# Designing a minibinder against a Digenea kinase-domain protein

The target is a deoxynucleoside kinase domain-containing protein from Digenea, and the sequence here may be just one domain of it.

Target: MGGVTKRFTVTVEGNIGCGKSTFLRYFDQLSENTEVLQEPLYLWKDARGHNLFELMYKDSTRWAIPFQAQVLVTLLDRQLRPQTAPVRLVERSIYSCRYCFVENMHSDGHISVPDYKELDEIFDWAFTKKAGPIDLIVYLRASPTTCLDRVRRRNRAGEDSIPLAYLQSLHERHEAWLMQGRFGPLPAPILVFDCEAPLPKLLVDYRVRQSEVMCGVPITTDAESNDLS

The site is a largely helical surface with hydrophobic side chains in the middle and charged ones around the edges. An 82-residue minibinder lies against it, using two helices and their connecting loop.

Starting binder: EEEEEEEEEEELDEEFAKFKKFLLRLLRALVESDFEFGDVMSEQLDNLFRVVAGGESIEEIEELIEEIMEEFEEIIEELEEE

Modelled complex:
């Protein structure tokens, strides 16, 4: 067997404000063997005016389904793109959309029972027919208060109205899904990072564990290793 | 005046109910079809949602929602025939 011939897809999951952007930037700058697909926050948040996050907080019942439609289409579109690097890191997934965000909106009464049942069927089809294989789930785990502090510090438009209670409920959804088995077996093995720590400590943790995130793919292509045929 | 505001809210709620059913039908067609849609679909939906969110009157919002549904109806029918 010569060279690296398998491609890996890694999803990066975690609460709003947990540090996903920093994690993804680290790996994007680290290796030519990675490609990063970020959440298209600019499509969901517009610096020039209204955005779906603000509409959600002002009128969640009216805007929940339009918001989830945009999120699902966006995630499917990015997840289905041909992979060009040995390791693809994707920010969130259709699984987190379903198990964290849709579940939370339904629990809060913003998605009716009939609509929730229909979304559940739609996601089941998406999991079965449209989702590509996932090789690893990275969970960036941080408390809601740490996430809130980070959200407030970065001061993004539309995020200044996010209450702690919302981050608390999303944290519980991530814990239920990823750590407590609420929805059955995960679609891939999980790698958990403790993201409570300050940035210098986190960067050390990322460096120490980067081979696991890379699914064993080298940081650089080694011509000597790849020349075995 | 209070009764008039309640009638306007009910009309808007009814229009959003149609819009929600339409969006769920669109999502189902997308996931069940063999076609792959690129960035164009997500950008089109985002642009349309921004236009609806920018509507200043109930009549304007209703017209924009109907335009979205008409624009995408032929696409949905093609996807469903897959």
């Amino acid at each position: 067997m010569g060279g690296v011939t398998k491609r890996f897809t890694v999803t990066v999951e975690g609460n709003i404000g947990c540090g996903k952007s920093t994690f993804l930037r680290y790996f994007d700058q680290l290796s030519e063997n990675t490609e990063v697909l970020q959440e298209p926050l600019y499509l969901w948040k517009d610096a020039r005016g209204h955005n779906l996050f603000e509409l959600m907080y002002k009128d969640s019942t009216r805007w929940a389904i339009p918001f989830q439609a945009q999120v699902l289409v966006t995630l499917l579109d990015r997840q289905l793109r041909p992979q060009t690097a040995p390791v693809r890191l994707v920010e969130r997934s259709i699984y987190s959309c379903r198990y964290c965000f849709v579940e939370n909106m339904h629990s809060d009464g913003h998605i009716s029972v009939p609509d929730y049942k229909e979304l559940d069927e739609i996601f089941d089809w998406a999991f079965t027919k449209k989702a590509g294989p996932i090789d690893l789930i990275v969970y960036l785990r941080a408390s809601p208060t740490t996430c809130l502090d980070r959200v407030r510090r970065r001061n993004r438009a539309g995020e200044d109205s996010i209450p702690l209670a919302y981050l608390q409920s999303l944290h519980e959804r991530h814990e239920a899904w990823l750590m407590q088995g609420r929805f059955g077996p995960l679609p891939a093995p999980i790698l958990v990072f403790d993201c409570e720590a300050p940035l210098p400590k986190l960067l050390v943790d990322y460096r120490v564990r980067q081979s696991e995130v890379m699914c064993g793919v080298p940081i650089t292509t080694d011509a000597e290793s790849n020349d075995l045929s | 005046e209070e009764e008039e505001e309640e009638e306007e809210e009910e009309e808007l709620d009814e229009e959003f109910a149609k819009f929600k059913k339409f969006l769920l039908r669109l999502l189902r067609a997308l996931v069940e079809s063999d076609f792959e849609f690129g960035d164009v679909m997500s950008e089109q939906l985002d642009n349309l949602f921004r236009v609806v969110a920018g509507g200043e009157s109930i009549e304007e919002i209703e017209e924009l929602i109907e335009e979205i549904m008409e624009e995408f109806e032929e696409i949905i029918e093609e996807l469903e025939e897959e």

All structures and effects here come from comparing computer predictions, not from measurement. Each variant is built on, and judged against, the best design so far, called the reference. Substitutions are always in the binder.

## L24F+R28K

Problem: What do an aromatic ring and a different basic residue do on helix 1?

Solution: L24F+R28K gives a predicted gain and becomes the reference. F24 meets the same target residues as the leucine did, I65, D115, E118 and L119, and may fill that space better. K28 keeps the salt bridge to target E118 but drops the one to E121. Neither substitution can be credited alone.

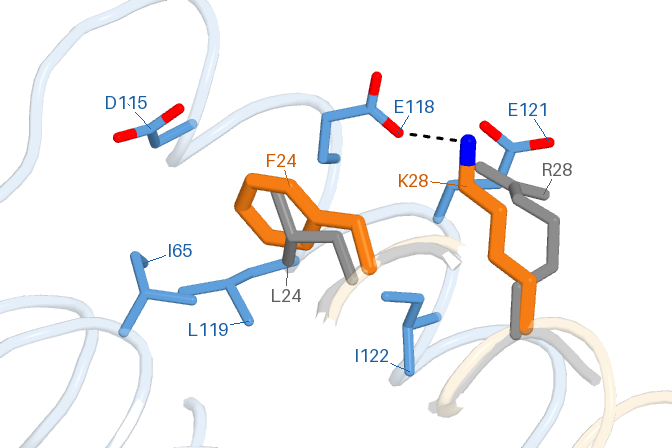
L24F+R28K near target I65, D115, E118, L119, E121 and I122, with old side chains gray, new ones orange and target residues blue. The close-ups each come from a single predicted structure, whose polar contacts are dashed; a bond that most other predictions lack is treated as absent in the text.

## V31Y+R50N

Problem: How does the binder take to tyrosine on helix 1 and asparagine on helix 2?

Solution: V31Y+R50N brings a predicted loss. Y31 reaches target L72, L76 and K130, hydrogen bonding to the L72 backbone, but gives up the valine's contact with W125. Position 50 only grazes the target either way. Tyrosine may be too long here, despite its new contacts.

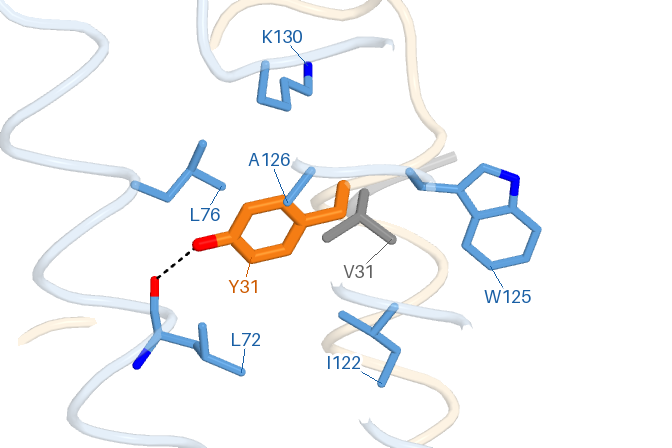
V31Y among target L72, L76, I122, W125, A126 and K130.

## L12I+K20Q+E32Y

Problem: What follows from a β-branched residue and two fewer charges on helix 1?

Solution: For L12I+K20Q+E32Y, the predicted loss is large. I12 pulls away from target R62, and Q20 trades a salt bridge with D115 for a hydrogen bond. Y32 still lies against target W125 but loses the hydrogen bonds to W125 and K129. Any of these could contribute.

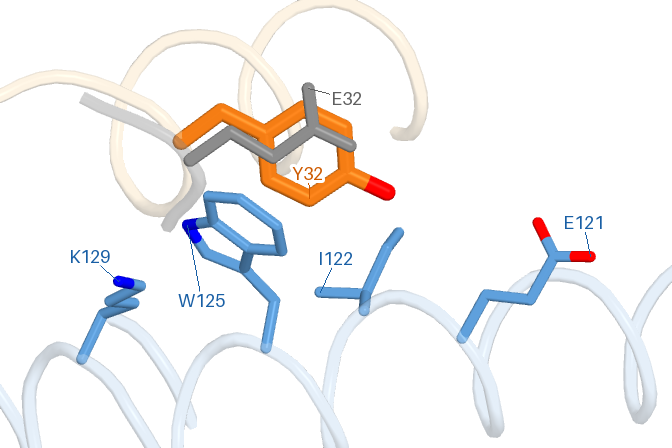
E32Y beside target E121, I122, W125 and K129.

## L23A+S33R

Problem: What if helix 1 gets a smaller residue midway and a larger one at its end?

Solution: L23A+S33R produces a large predicted loss, with no reliable pose from which to read new contacts. In the reference, L23 rests on target P66 and A69, while S33 makes a backbone hydrogen bond to K130. Alanine could leave a hydrophobic gap, but that is a guess.

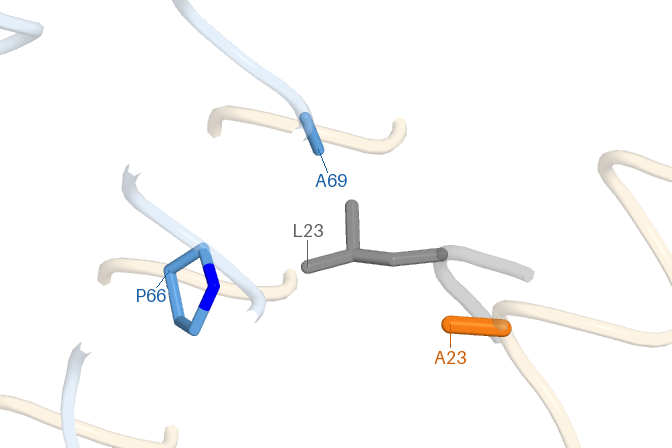
L23A with target P66 and A69.

## F16H+F49M

Problem: How do histidine and methionine compare with a phenylalanine on each helix?

Solution: A large predicted loss follows F16H+F49M. H16 keeps its target neighbors, R62 and W63. M49, however, leaves the cluster of target L52, W63, P66, F67 and Q70 for L43 and T74. Flexible methionine may anchor helix 2 less well than a flat ring, though the polar histidine could also cost something.

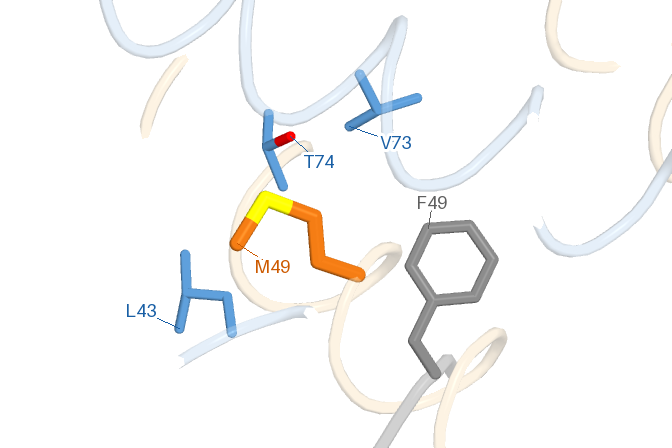
F49M near target L43, V73 and T74, with the old binder overlaid on the new pose.

## E9M

Problem: What does a hydrophobic side chain do early in helix 1?

Solution: E9M is a predicted loss. The glutamate makes a salt bridge and a backbone hydrogen bond with target R62, whereas methionine hardly reaches it. Losing the charge pair is the likely cause.

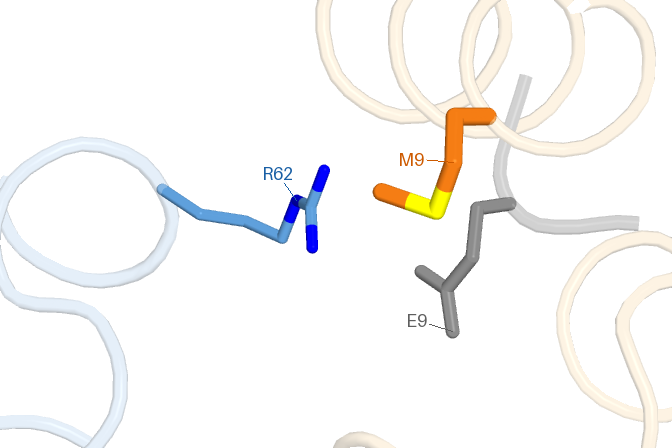
E9M next to target R62.

## E9P+D39N+F49Y

Problem: How does the binder respond to proline, an amide and an added hydroxyl?

Solution: E9P+D39N+F49Y comes out as a predicted loss. P9 cannot pair with target R62. N39 removes a like-charge clash with target D77 but scarcely touches that residue. Y49 hydrogen bonds to the backbone of target P66 while losing L52, W63 and F67, so its hydroxyl may suit that hydrophobic cluster poorly.

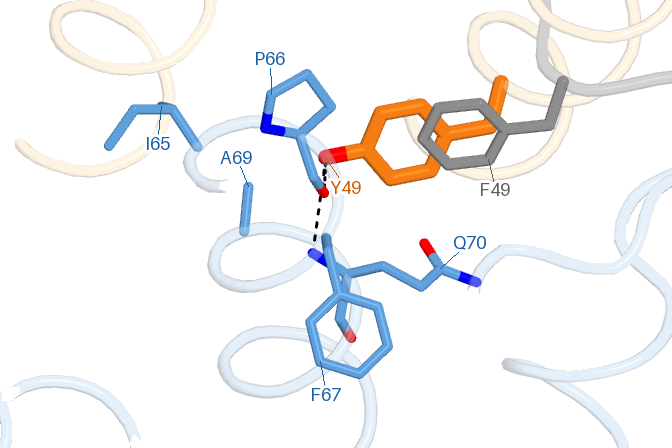
F49Y by target I65, P66, F67, A69 and Q70, with the old binder overlaid on the new pose.

## F16W+F19A+L30Q

Problem: What happens when size and polarity are redistributed along helix 1?

Solution: F16W+F19A+L30Q leads to a large predicted loss. W16 extends onto target P66, which A19 no longer covers. Q30 exchanges hydrophobic contact with target L76 for a hydrogen bond to D77. The pose shifts and the binder's E9 loses R62, suggesting that the new contacts do not repay the disturbance.

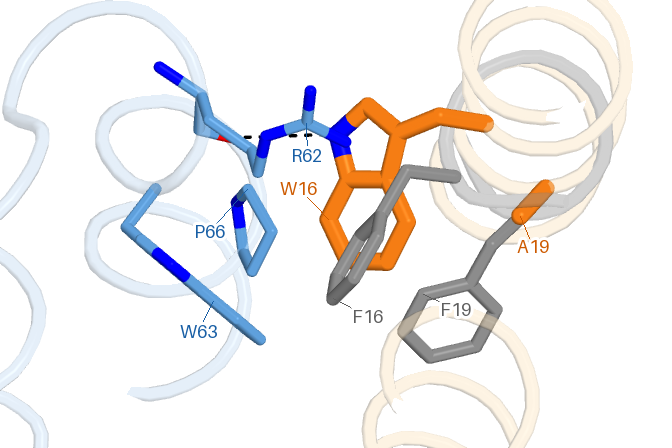
F16W+F19A against target R62, W63 and P66.

## F24L+L45F

Problem: What if leucine returns to position 24 and a phenylalanine goes on helix 2?

Solution: The result of F24L+L45F is a predicted loss. L24 keeps the same target partners, but neighboring K28 loses its salt bridge to target E118. F45 adds target P66 to A69 and Q70, just as the binder's F49 loses P66. The two rings may compete, or the smaller residue at 24 may be responsible.

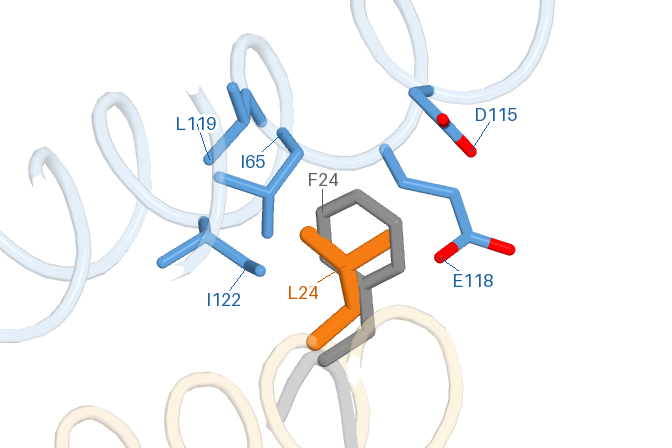
F24L among target I65, D115, E118, L119 and I122.

## L12E+L45H

Problem: How do polar residues fare in place of a leucine on each helix?

Solution: L12E+L45H incurs a large predicted loss. E12 forms a salt bridge with target R62, but the binder's E9 loses its own. The pose shifts, and H45 sits by target L43 and T74 instead of A69 and Q70. Histidine may be a poor match for the leucine's original seat.

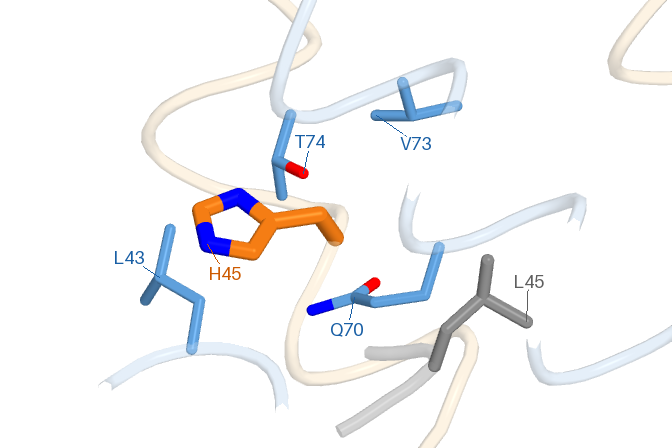
L45H near target L43, Q70, V73 and T74, with the old binder overlaid on the new pose.

## G38V

Problem: What does adding a side chain at the start of helix 2 do?

Solution: G38V leaves the prediction essentially unchanged, so the reference stays. Valine settles onto target V73 and D77, which glycine only brushes. Losses elsewhere, including the contact between binder V31 and target I122, may offset this.

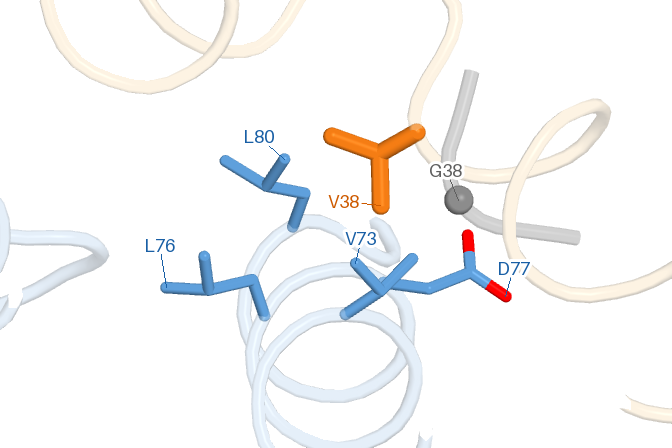
G38V facing target V73, L76, D77 and L80.

## E9Q

Problem: How does glutamate's neutral counterpart behave at position 9?

Solution: E9Q registers a predicted loss. Glutamine still hydrogen bonds to target R62 but cannot form a salt bridge. Because its shape is so close to glutamate's, this result, together with E9M, points to the negative charge as what matters.

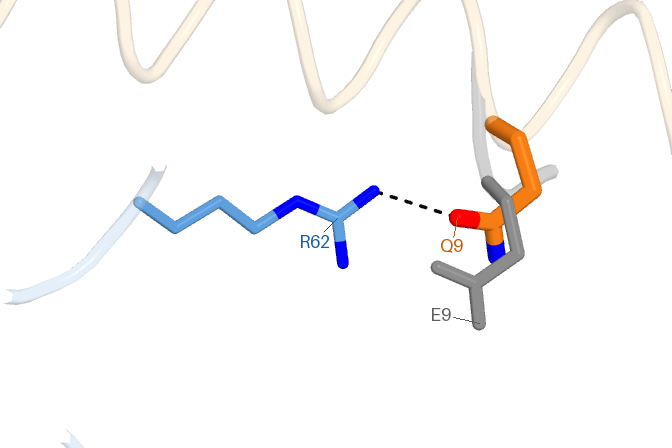
E9Q next to target R62.

## F16L

Problem: What does an aliphatic side chain do at position 16?

Solution: F16L earns a predicted gain and becomes the reference. Leucine touches target R62 and W63 just as phenylalanine did, so the local contacts do not explain the result. A compact hydrophobic residue may let helix 1 settle better: farther along, binder F24 picks up target I122 and K28 picks up W125, though some other contacts go.

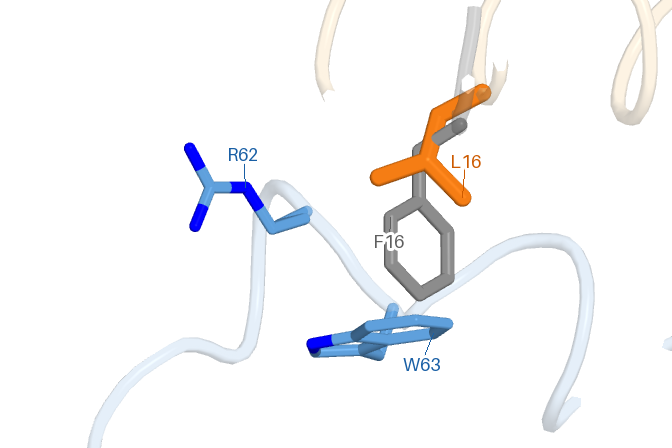
F16L against target R62 and W63.

## V31L+G38V+D46N

Problem: What do two larger aliphatic residues, flanking the loop, do alongside an amide on helix 2?

Solution: V31L+G38V+D46N delivers a predicted gain and is carried forward. L31 adds target I122 to W125 and A126, and V38 covers V73, L76 and D77. N46 leaves target Y42 to hydrogen bond with W44 and Q70. In the loop, binder D34 gains a salt bridge to target K129. G38V alone was neutral on the earlier reference, so the benefit probably comes from the other substitutions or the combination.

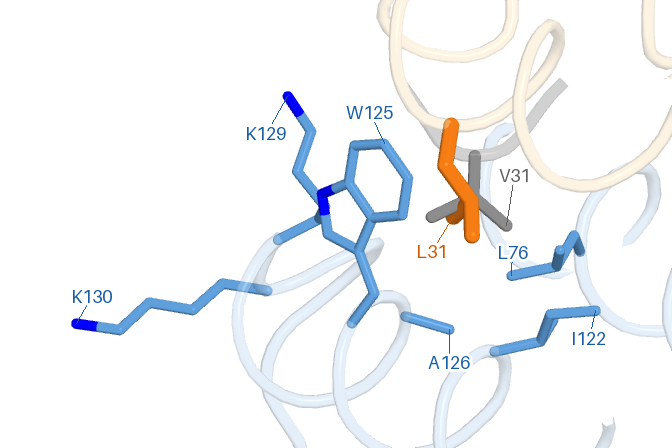
V31L among target L76, I122, W125, A126, K129 and K130.

## L12F+F24V+F35N

Problem: What if position 12 gains a ring while position 24 and the loop each give one up?

Solution: L12F+F24V+F35N yields a predicted loss. F12 adds target W63 to R62, but V24 retains only E118 and I122, losing I65, D115 and L119. N35 hydrogen bonds to target K130 while giving up L76, K129 and A131. Reduced hydrophobic coverage is a plausible cause.

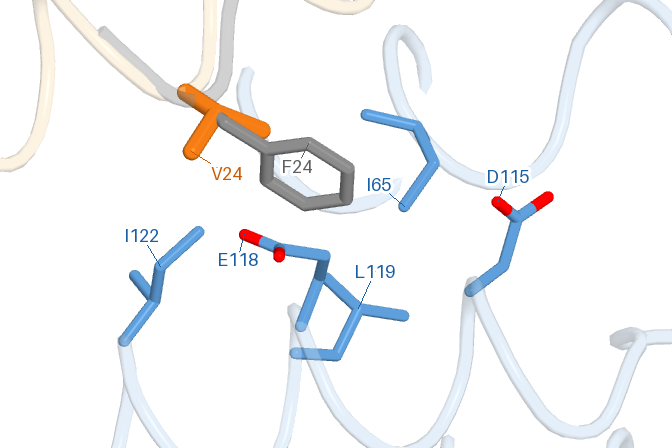
F24V among target I65, D115, E118, L119 and I122.

## The best design

The best design carries F16L+L24F+R28K+V31L+G38V+D46N. It shows a large predicted gain over the start, and its interface is modelled with confidence.

Final binder: EEEEEEEEEEELDEELAKFKKFLFRLLKALLESDFEFVDVMSEQLNNLFRVVAGGESIEEIEELIEEIMEEFEEIIEELEEE

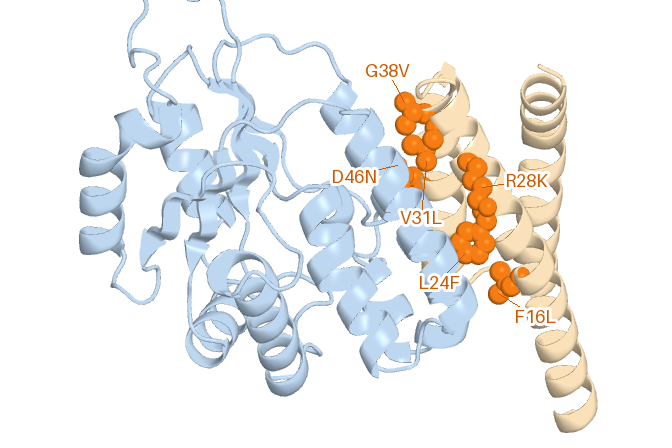
The final complex, with the target pale blue, the binder pale orange and side chains that differ from the start as orange spheres.

## What this target wants

The clearest evidence comes from single substitutions. The predictions favor a negative charge at binder position 9, facing target R62, and leucine over phenylalanine at 16, against R62 and W63.

The rest is inferred from combined substitutions. On helix 1, the predictions favor a hydrophobic stripe: L12 on target R62, F19 and L23 on P66, a large F24 by I65, L119 and I122, and aliphatic L31 by I122, W125 and A126. Binder K20 and K28 flank it, pairing with target D115 and E118. In the loop, F35 covers target L76 and L80.

On helix 2, they favor L45 against target A69 and Q70, and F49 in the cluster around W63, P66 and F67. N46 supplies hydrogen bonds to target W44 and Q70, while valine at 38 is tolerated.

The models argue against neutralizing position 9, shrinking 19, 23 or 24, putting tyrosine at 31, or making 35, 45 or 49 more polar. New hydrogen bonds appear in several losing variants, so they seem a poor trade for established hydrophobic packing.